# Designing an antibody Fv against a glutaredoxin family protein

The target is a glutaredoxin family protein from Candidatus Binatus sp., possibly a single domain of it.

Target sequence: MEVVIYTNTGCSACHQAKEFLTQHNVSFVEKSIAKDPSLINELASMGFRAVPVIRVGDETMLGFSAVKLRRMLGL

Starting Fv, numbered sequentially along each chain: VH: EVQLVQSGAEVKKPGSSVKVSCKASGGTFSNAKISWVRQAPGQGLEWMGGYITILGYANYAQKFQGRVTITADESTSTAYMELSSLRSEDTAVYYCARADRYLLNVMHVGQNPFHYWGQGTLVTVSS VL: DIQMTQSPSSLSASVGDRVTITCRASQSINKFLNWYQQKPGKAPKLLIYDASSLQSGVPSRFSGSGSGTDFTLTISSLQPEDFATYYCQQDFGLLTTFGQGTKLEIK

Co-folded model of the target and the binder:
Amino acid sequence: MEVVIYTNTGCSACHQAKEFLTQHNVSFVEKSIAKDPSLINELASMGFRAVPVIRVGDETMLGFSAVKLRRMLGL
Amino acid sequence: EVQLVQSGAEVKKPGSSVKVSCKASGGTFSNAKISWVRQAPGQGLEWMGGYITILGYANYAQKFQGRVTITADESTSTAYMELSSLRSEDTAVYYCARADRYLLNVMHVGQNPFHYWGQGTLVTVSS
Amino acid sequence: DIQMTQSPSSLSASVGDRVTITCRASQSINKFLNWYQQKPGKAPKLLIYDASSLQSGVPSRFSGSGSGTDFTLTISSLQPEDFATYYCQQDFGLLTTFGQGTKLEIK
């Protein structure tokens, strides 16, 4: 199950989401807008204009909720 | 409530530059994404560009690349737009604008709806 | 740049009429379409954001719909104060563009 997180520098919720994934030993791919601003268009095509966006398999969420992320991961 | 107050009207000669200020007041504020939109007499709205604080640079409409510089001063909550090499076609009302929407637990990226607008600054370019 | 085309360029209508203004994008912009009202000598005022979300303080007779490339602003029962020019705006990604405007005149 692939986990992808879209982030930007200075995003506290993004840091919280990454800490949660790390604490639960979940591997993830980080897509950082700071490193690649074209990701803003990728997010917009998905219907989002904010970070974090977290994708687990085919499911996505905007923002960080530990309750929702645990459910998406099967924890 | 956020208010955007712009500098006063200006009359400029062709070939010169103009720098318009936009001071934000009210509420908790950083000089986040302030955009600049102009309107020539009898014409529609035209986005010129906007400052992206987190990335430390402005993004511009292609038409204005090389002629427009957008900057901001966080200490005074003031954004600036400078347009160089002025021509008569640049006669317009220049507005600053920004979003209001603070989404908790997220950081907004990209462009935004313009919830707040300055009163506009008329720039007239004539010889 | 994404081109935004409004239709019609102008229209005349009577108080109480249902008015529809359309906006078409040159490529898909998802839901990232806003509508503004502008009266002579005033700055624009946001009416609708994200295609269909009504801005706070805007009368409920205004509504928006659409996604992708085709969008509509509807005024269900035209009032005298609705005499204005209306603009759509796409804010997909880092760039934004406005439609050319629709001037609404009251008969």

All structures and effects on binding below were computed by a model, and none was measured.

## VH N105->E + VH Q111->V + VL F92->H

Computed binding went down, so the starting design remained the current lead. In CDR-H3, VH Q111 had made a backbone hydrogen bond to target R49, whereas valine found no steady contact. VL H92 kept the phenylalanine's packing on target A44 but lost S45, and VH 105 stayed peripheral. New CDR-H2 packing evidently did not compensate.

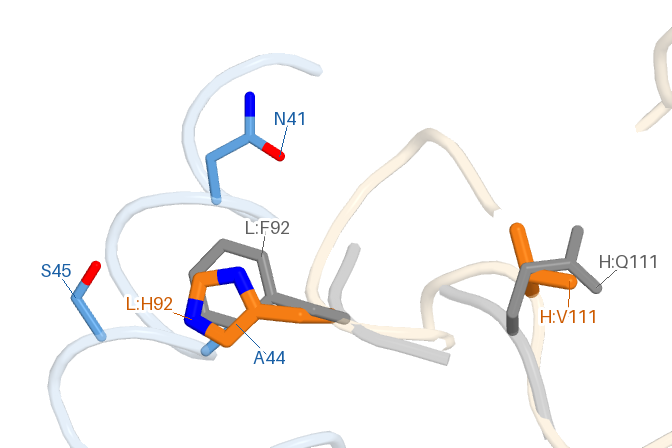
VL F92->H and VH Q111->V near target N41, A44 and S45, with old side chains gray, new ones orange and target residues blue. Throughout, dashed lines are the polar contacts of just the one model drawn; the text counts only contacts that most of the models share.

## VH I54->V + VL N30->R + VL F92->H

This candidate was predicted to be advantageous and became the current lead. In CDR-L1, VL N30 had only grazed the target, while the longer arginine packed along target S45, M46 and G47 and hydrogen-bonded to the S45 backbone. VL L94 also gained packing and a backbone hydrogen bond at target N41. VL H92 again lost S45, and VH 54 remained marginal. The arginine's reach is a plausible cause, though it was not isolated.

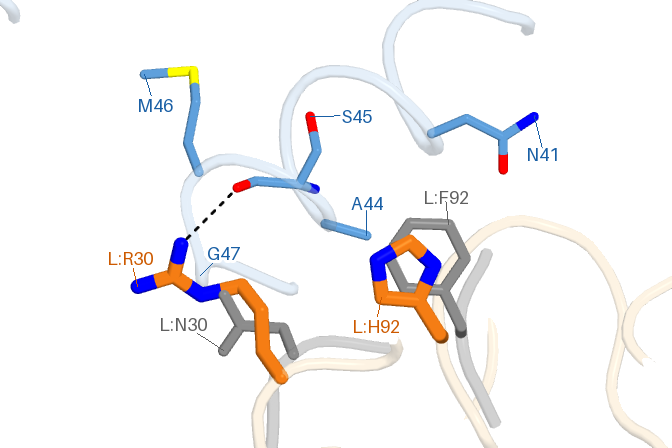
VL N30->R and VL F92->H beside target N41 and A44 to G47.

## VH N105->D + VH G110->I

The pair was predicted to be severely damaging. VH G110 had hardly touched target I40. Isoleucine packed on target I40, A44 and R49 and bonded to the R49 backbone, but its neighbour VH V109 lost packing on I40 and R49. The added bulk may have displaced a useful contact. VH D105, meanwhile, brushed only target A13.

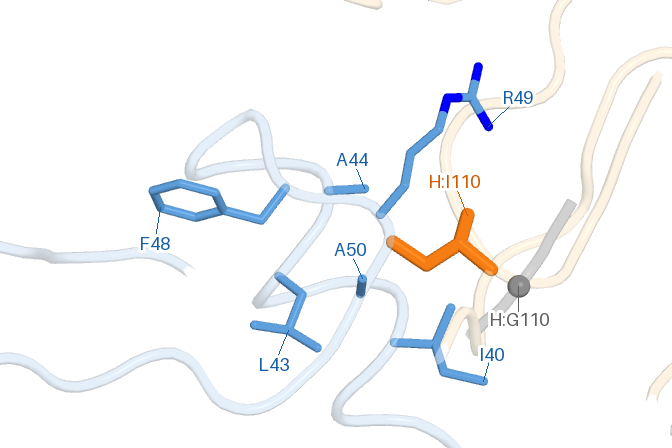
VH G110->I among target I40, A44 and R49.

## VH H108->N + VH P113->G

Computed binding fell sharply. VH H108 had packed on target R49 and hydrogen-bonded to its backbone, and the smaller asparagine did neither. VH G113 lost the proline's faint contact with R49 and may have loosened CDR-H3. A new hydrogen bond from VH N112 to R49 did not rescue the candidate.

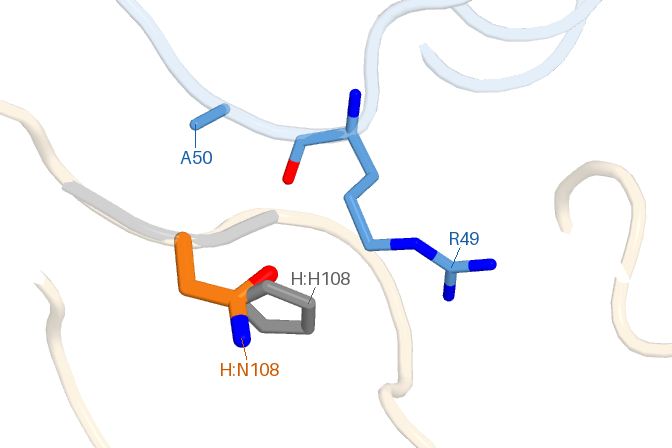
VH H108->N beside target R49 and A50.

## VH G110->T + VL D50->A + VL L94->V

These mutations were predicted to be highly damaging, and the model could not place the antibody reliably. They removed the VL D50 salt bridge to target R49, shortened the leucine that had rested on target P37, I40 and N41, and put a branched residue at VH 110. Any could have contributed.

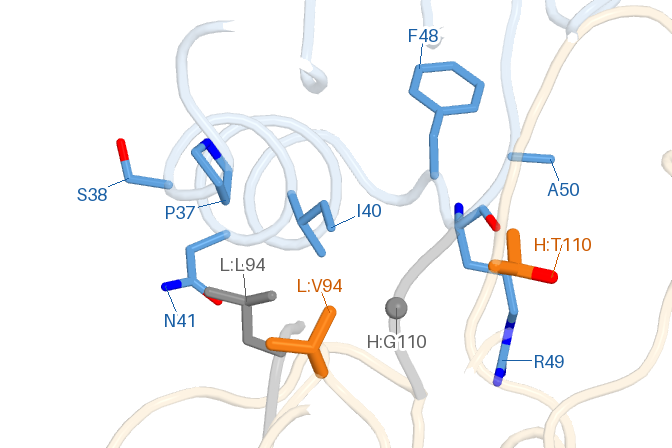
VL L94->V and VH G110->T overlaid on the current lead's pose, near target P37, I40, N41 and R49.

## VH M107->L + VH G110->W

A large drop in computed binding followed. VH M107 had packed on target N8, G10, C11 and V51 and paired with the V51 backbone, whereas leucine packed only on target L62. VH W110 took up contacts with target I33, I40 and V51. The flexible, unbranched methionine may fit its site better, or the bulky tryptophan may have pushed the loop aside.

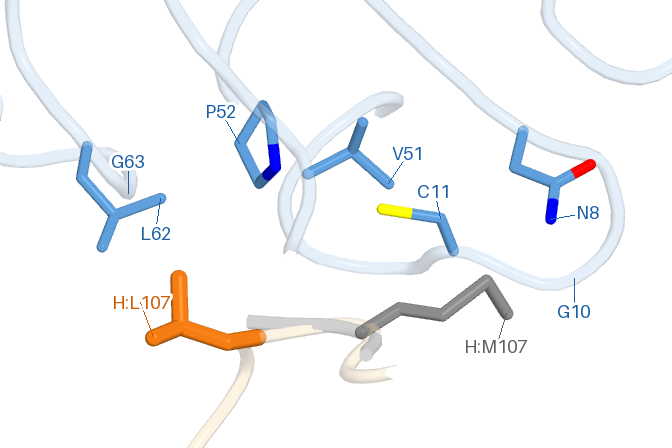
VH M107->L with target N8, G10, C11, V51 and L62.

## VL F32->L + VL D91->S

Computed binding went down steeply. The VL F32 ring had covered target A44, G47, F48 and R49, but leucine reached only the first two. Serine reduced the VL D91 salt bridge with R49 to a hydrogen bond. Together the results suggest that this arginine favors both an aromatic neighbour and a negative charge.

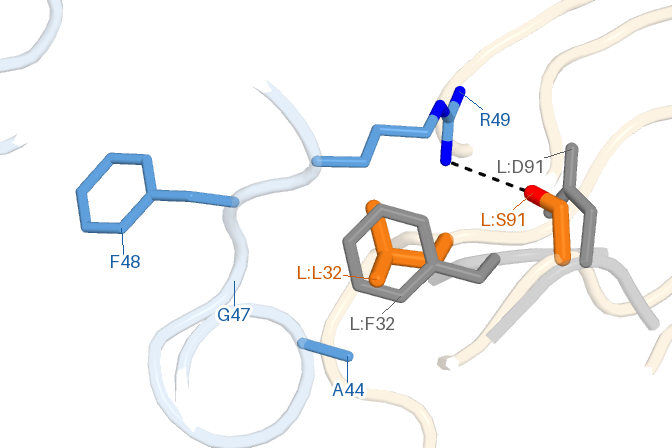
VL F32->L and VL D91->S around target A44, G47, F48 and R49.

## VH Y51->S + VH V54->F + VH N112->K

The prediction was that this combination was damaging. In CDR-H2, VH F54 added packing on target N8, I33 and P37, and VH 51 had no steady contact either way. However, VL F32 lost target F48, and VH K112 put a positive charge near target R49. Repulsion there may have outweighed the extra packing.

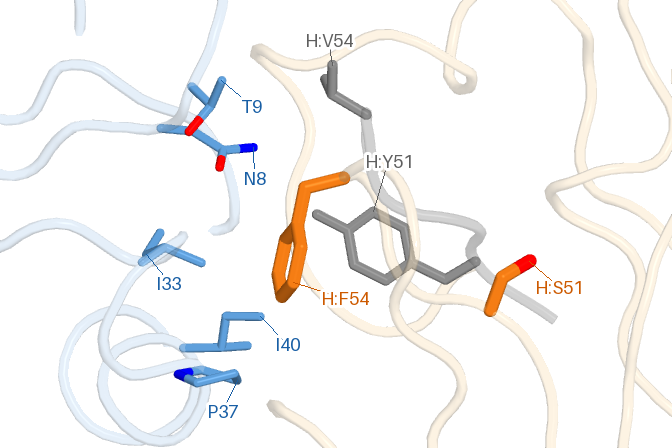
VH V54->F and VH Y51->S near target N8, I33 and P37.

## VH Y102->W + VH G110->K + VL L94->Q

Predicted binding dropped heavily, and no trustworthy pose emerged. The mutations enlarged a ring that had packed on target R49, introduced a positive charge near that arginine, and made the VL residue on target I40 polar. Without a pose, their effects could not be separated.

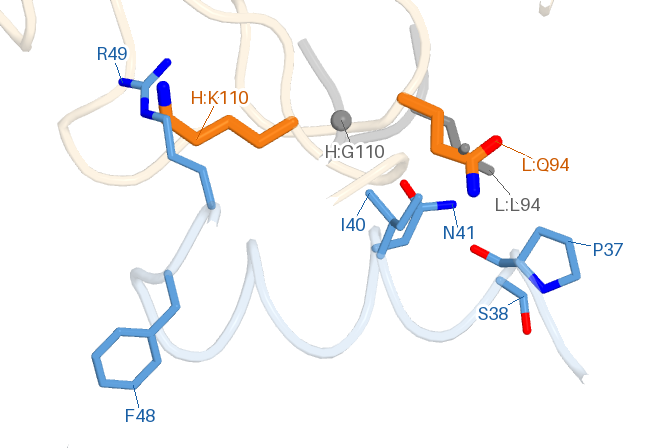
VL L94->Q and VH G110->K overlaid on the current lead's pose, near target I40, N41 and R49.

## VH V106->Y + VH V109->G

This candidate was predicted to be very damaging. VH V109 had packed on target I33, I40, R49 and A50 and paired with the R49 backbone, and glycine kept none of this. The pose shifted: VH Y106 now bonded to the target V51 backbone, and VH M107 left target N8, G10 and C11. The two valines probably helped hold the loop in register.

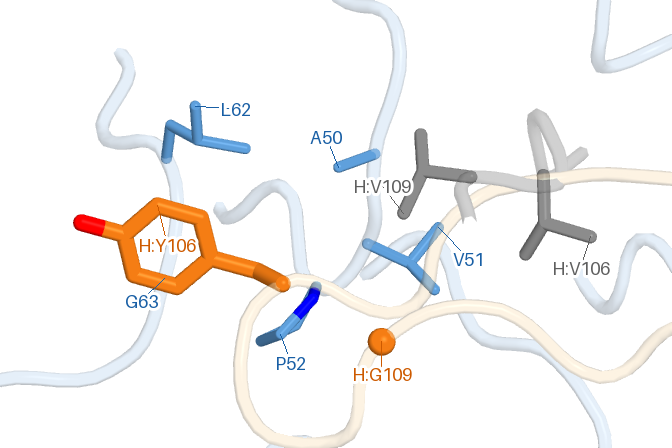
VH V109->G and VH V106->Y near target A50, V51 and L62, with the old binder overlaid on the new pose.

## VH Y51->I + VL R30->H

Computed binding declined greatly. VL H30 kept the hydrogen bond to the target S45 backbone but lost packing on S45 and M46, consistent with a benefit from arginine's length. VL F32 also left target A44. VH 51 had no steady target contact, though changing it could have altered support for the loops.

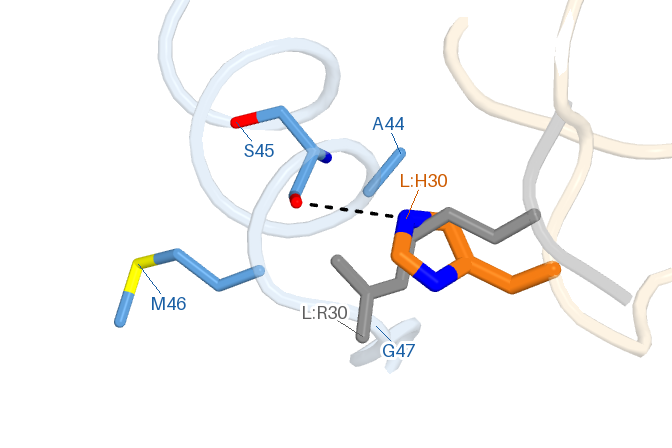
VL R30->H beside target A44 to G47.

## VH N31->E + VH N112->S

Computed binding went up, and both mutations were carried into the current lead. VH 31, in CDR-H1, had no steady contact before or after, and VH 112 only skimmed target R49 as either residue. The contacts did not explain the gain.

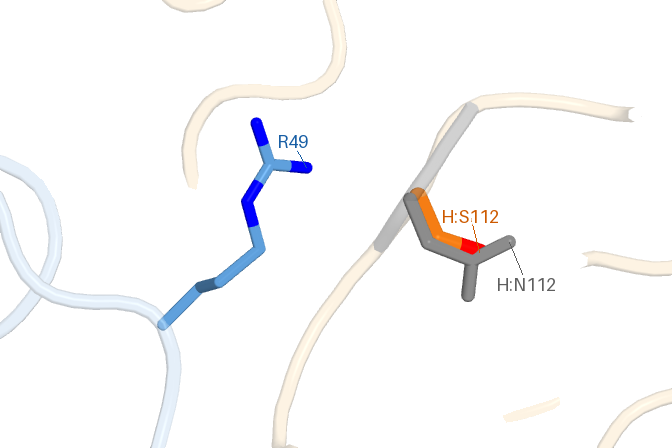
VH N112->S near target R49.

## VH T28->S + VH K33->T + VH H108->M

The model rated these mutations as strongly damaging. In the current lead, VH H108 only brushed target R49 and A50, and methionine packed on R49. Neither CDR-H1 position contacted the target steadily, yet VL R30 lost packing on target S45 and M46, suggesting an indirect effect.

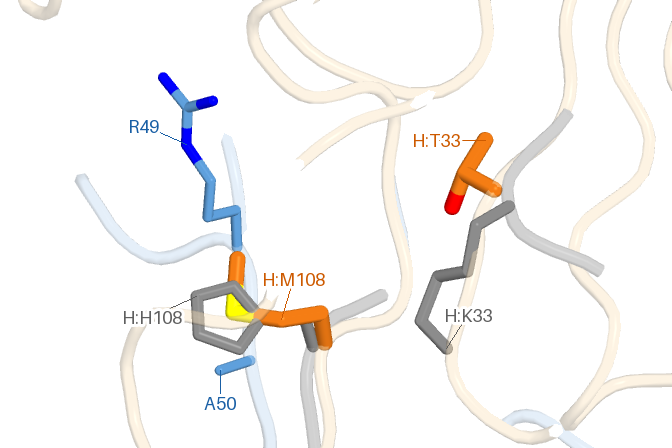
VH H108->M and VH K33->T, shown with target R49 and A50.

## VH N105->G + VH Q111->L + VH P113->G

This trio lowered computed binding. VH L111 retained the backbone hydrogen bond to target R49, but VH V109 lost its packing there. Both glycines replaced residues with only faint contacts, so greater CDR-H3 flexibility is one possible explanation.

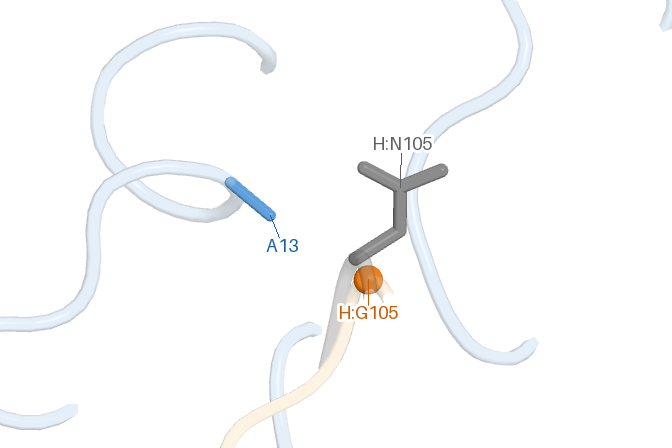
VH N105->G near target A13.

## VH H108->M + VH Q111->L

Here computed binding went far down. VH M108 again packed on target R49, while VH L111 lost the glutamine's backbone hydrogen bond and all steady contact. Added packing on target T9, A34 and V51 elsewhere did not make up the difference.

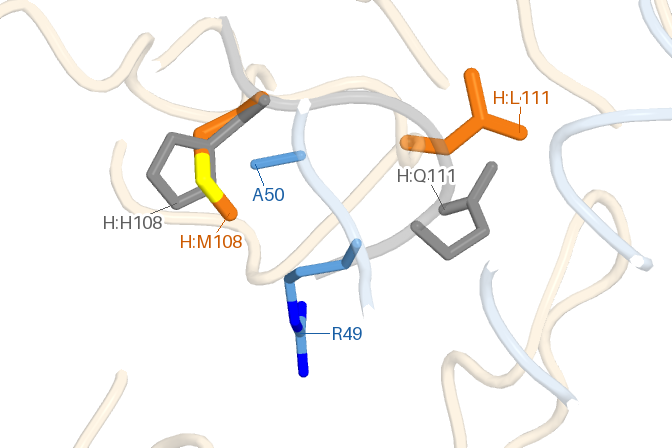
VH H108->M and VH Q111->L beside target R49 and A50.

## VH T28->S + VH P113->G

The two changes were predicted to be damaging. VH 28 stayed off the target, and VH 113 lost only a light touch on target R49, but the VH Q111 backbone hydrogen bond to R49 disappeared. Proline's rigid ring may have helped shape this stretch of CDR-H3.

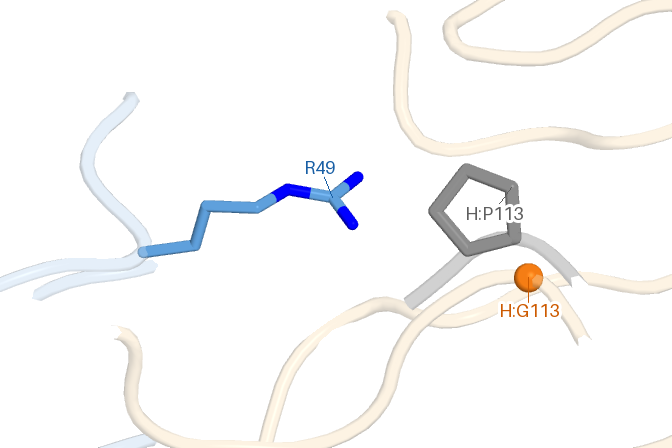
VH P113->G near target R49.

## VH N105->G + VH H108->M

This pair was predicted to be tolerated, with computed binding about level, and the current lead stayed. VH G105 still grazed target A13, P52 and G63, and VH M108 packed on target R49. The earlier losses with this methionine therefore probably depended on the accompanying mutations.

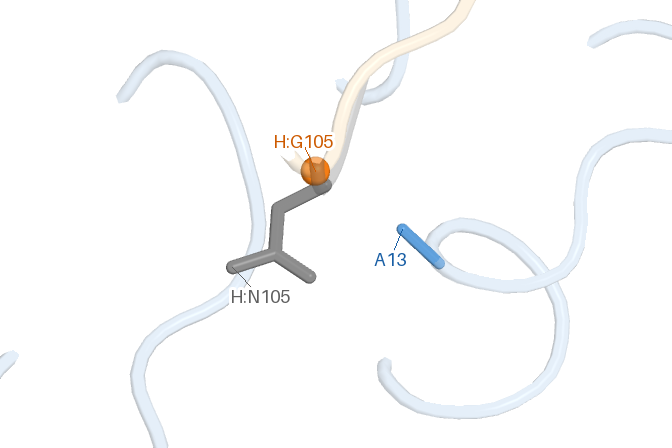
VH N105->G, shown with target A13.

## VH N105->G + VH Q111->L

Computed binding went down. VH G105 remained peripheral, while VH L111 lost the hydrogen bond to target R49 and VL R30 lost packing on target S45 and M46. Since VH N105->G and VH H108->M were tolerated together but each fared worse with VH Q111->L, the leucine was the likely liability. The missing bond cannot be the whole reason, because one weaker candidate with this leucine had kept it.

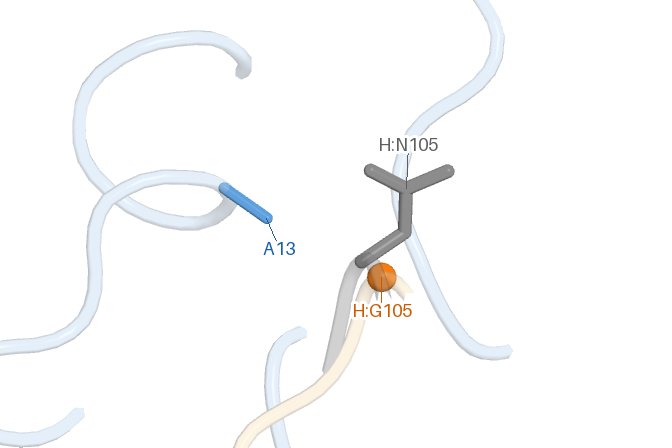
VH N105->G next to target A13.

## The final design

The best design carried VH N31->E + VH I54->V + VH N112->S + VL N30->R + VL F92->H. It had a confidently modelled interface and better predicted binding than the start.

Final Fv: VH: EVQLVQSGAEVKKPGSSVKVSCKASGGTFSEAKISWVRQAPGQGLEWMGGYITVLGYANYAQKFQGRVTITADESTSTAYMELSSLRSEDTAVYYCARADRYLLNVMHVGQSPFHYWGQGTLVTVSS VL: DIQMTQSPSSLSASVGDRVTITCRASQSIRKFLNWYQQKPGKAPKLLIYDASSLQSGVPSRFSGSGSGTDFTLTISSLQPEDFATYYCQQDHGLLTTFGQGTKLEIK

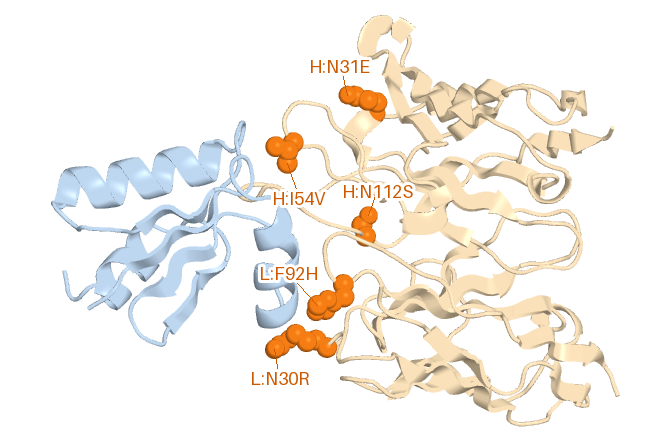
The final complex, with the target pale blue, the binder pale orange and the side chains that differ from the start as orange spheres.

## What this target wants from a binder

The predictions favor surrounding target R49 with acidic side chains at VL D50 and VL D91, an aromatic ring at VL F32, and backbone hydrogen bonds from VH V109 and VH Q111. They also favor a hydrophobic CDR-H3 tip: VH V106 on target A50 and L62, flexible VH M107 beside target C11 and V51, and compact VH V109 against target I33 and I40. Along the target helix, they favor VL L94 on I40 and N41 and the long VL R30 reaching S45 to G47.

Mutations came in groups, so individual preferences remain inferences. Every candidate that replaced VH G110, VH Q111, VH P113 or VH Y51 had lower predicted binding, as did those adding lysine near target R49. VH 105 and VH 108 appeared to allow some variation. Extra packing was not favored when it came at the expense of the established contacts.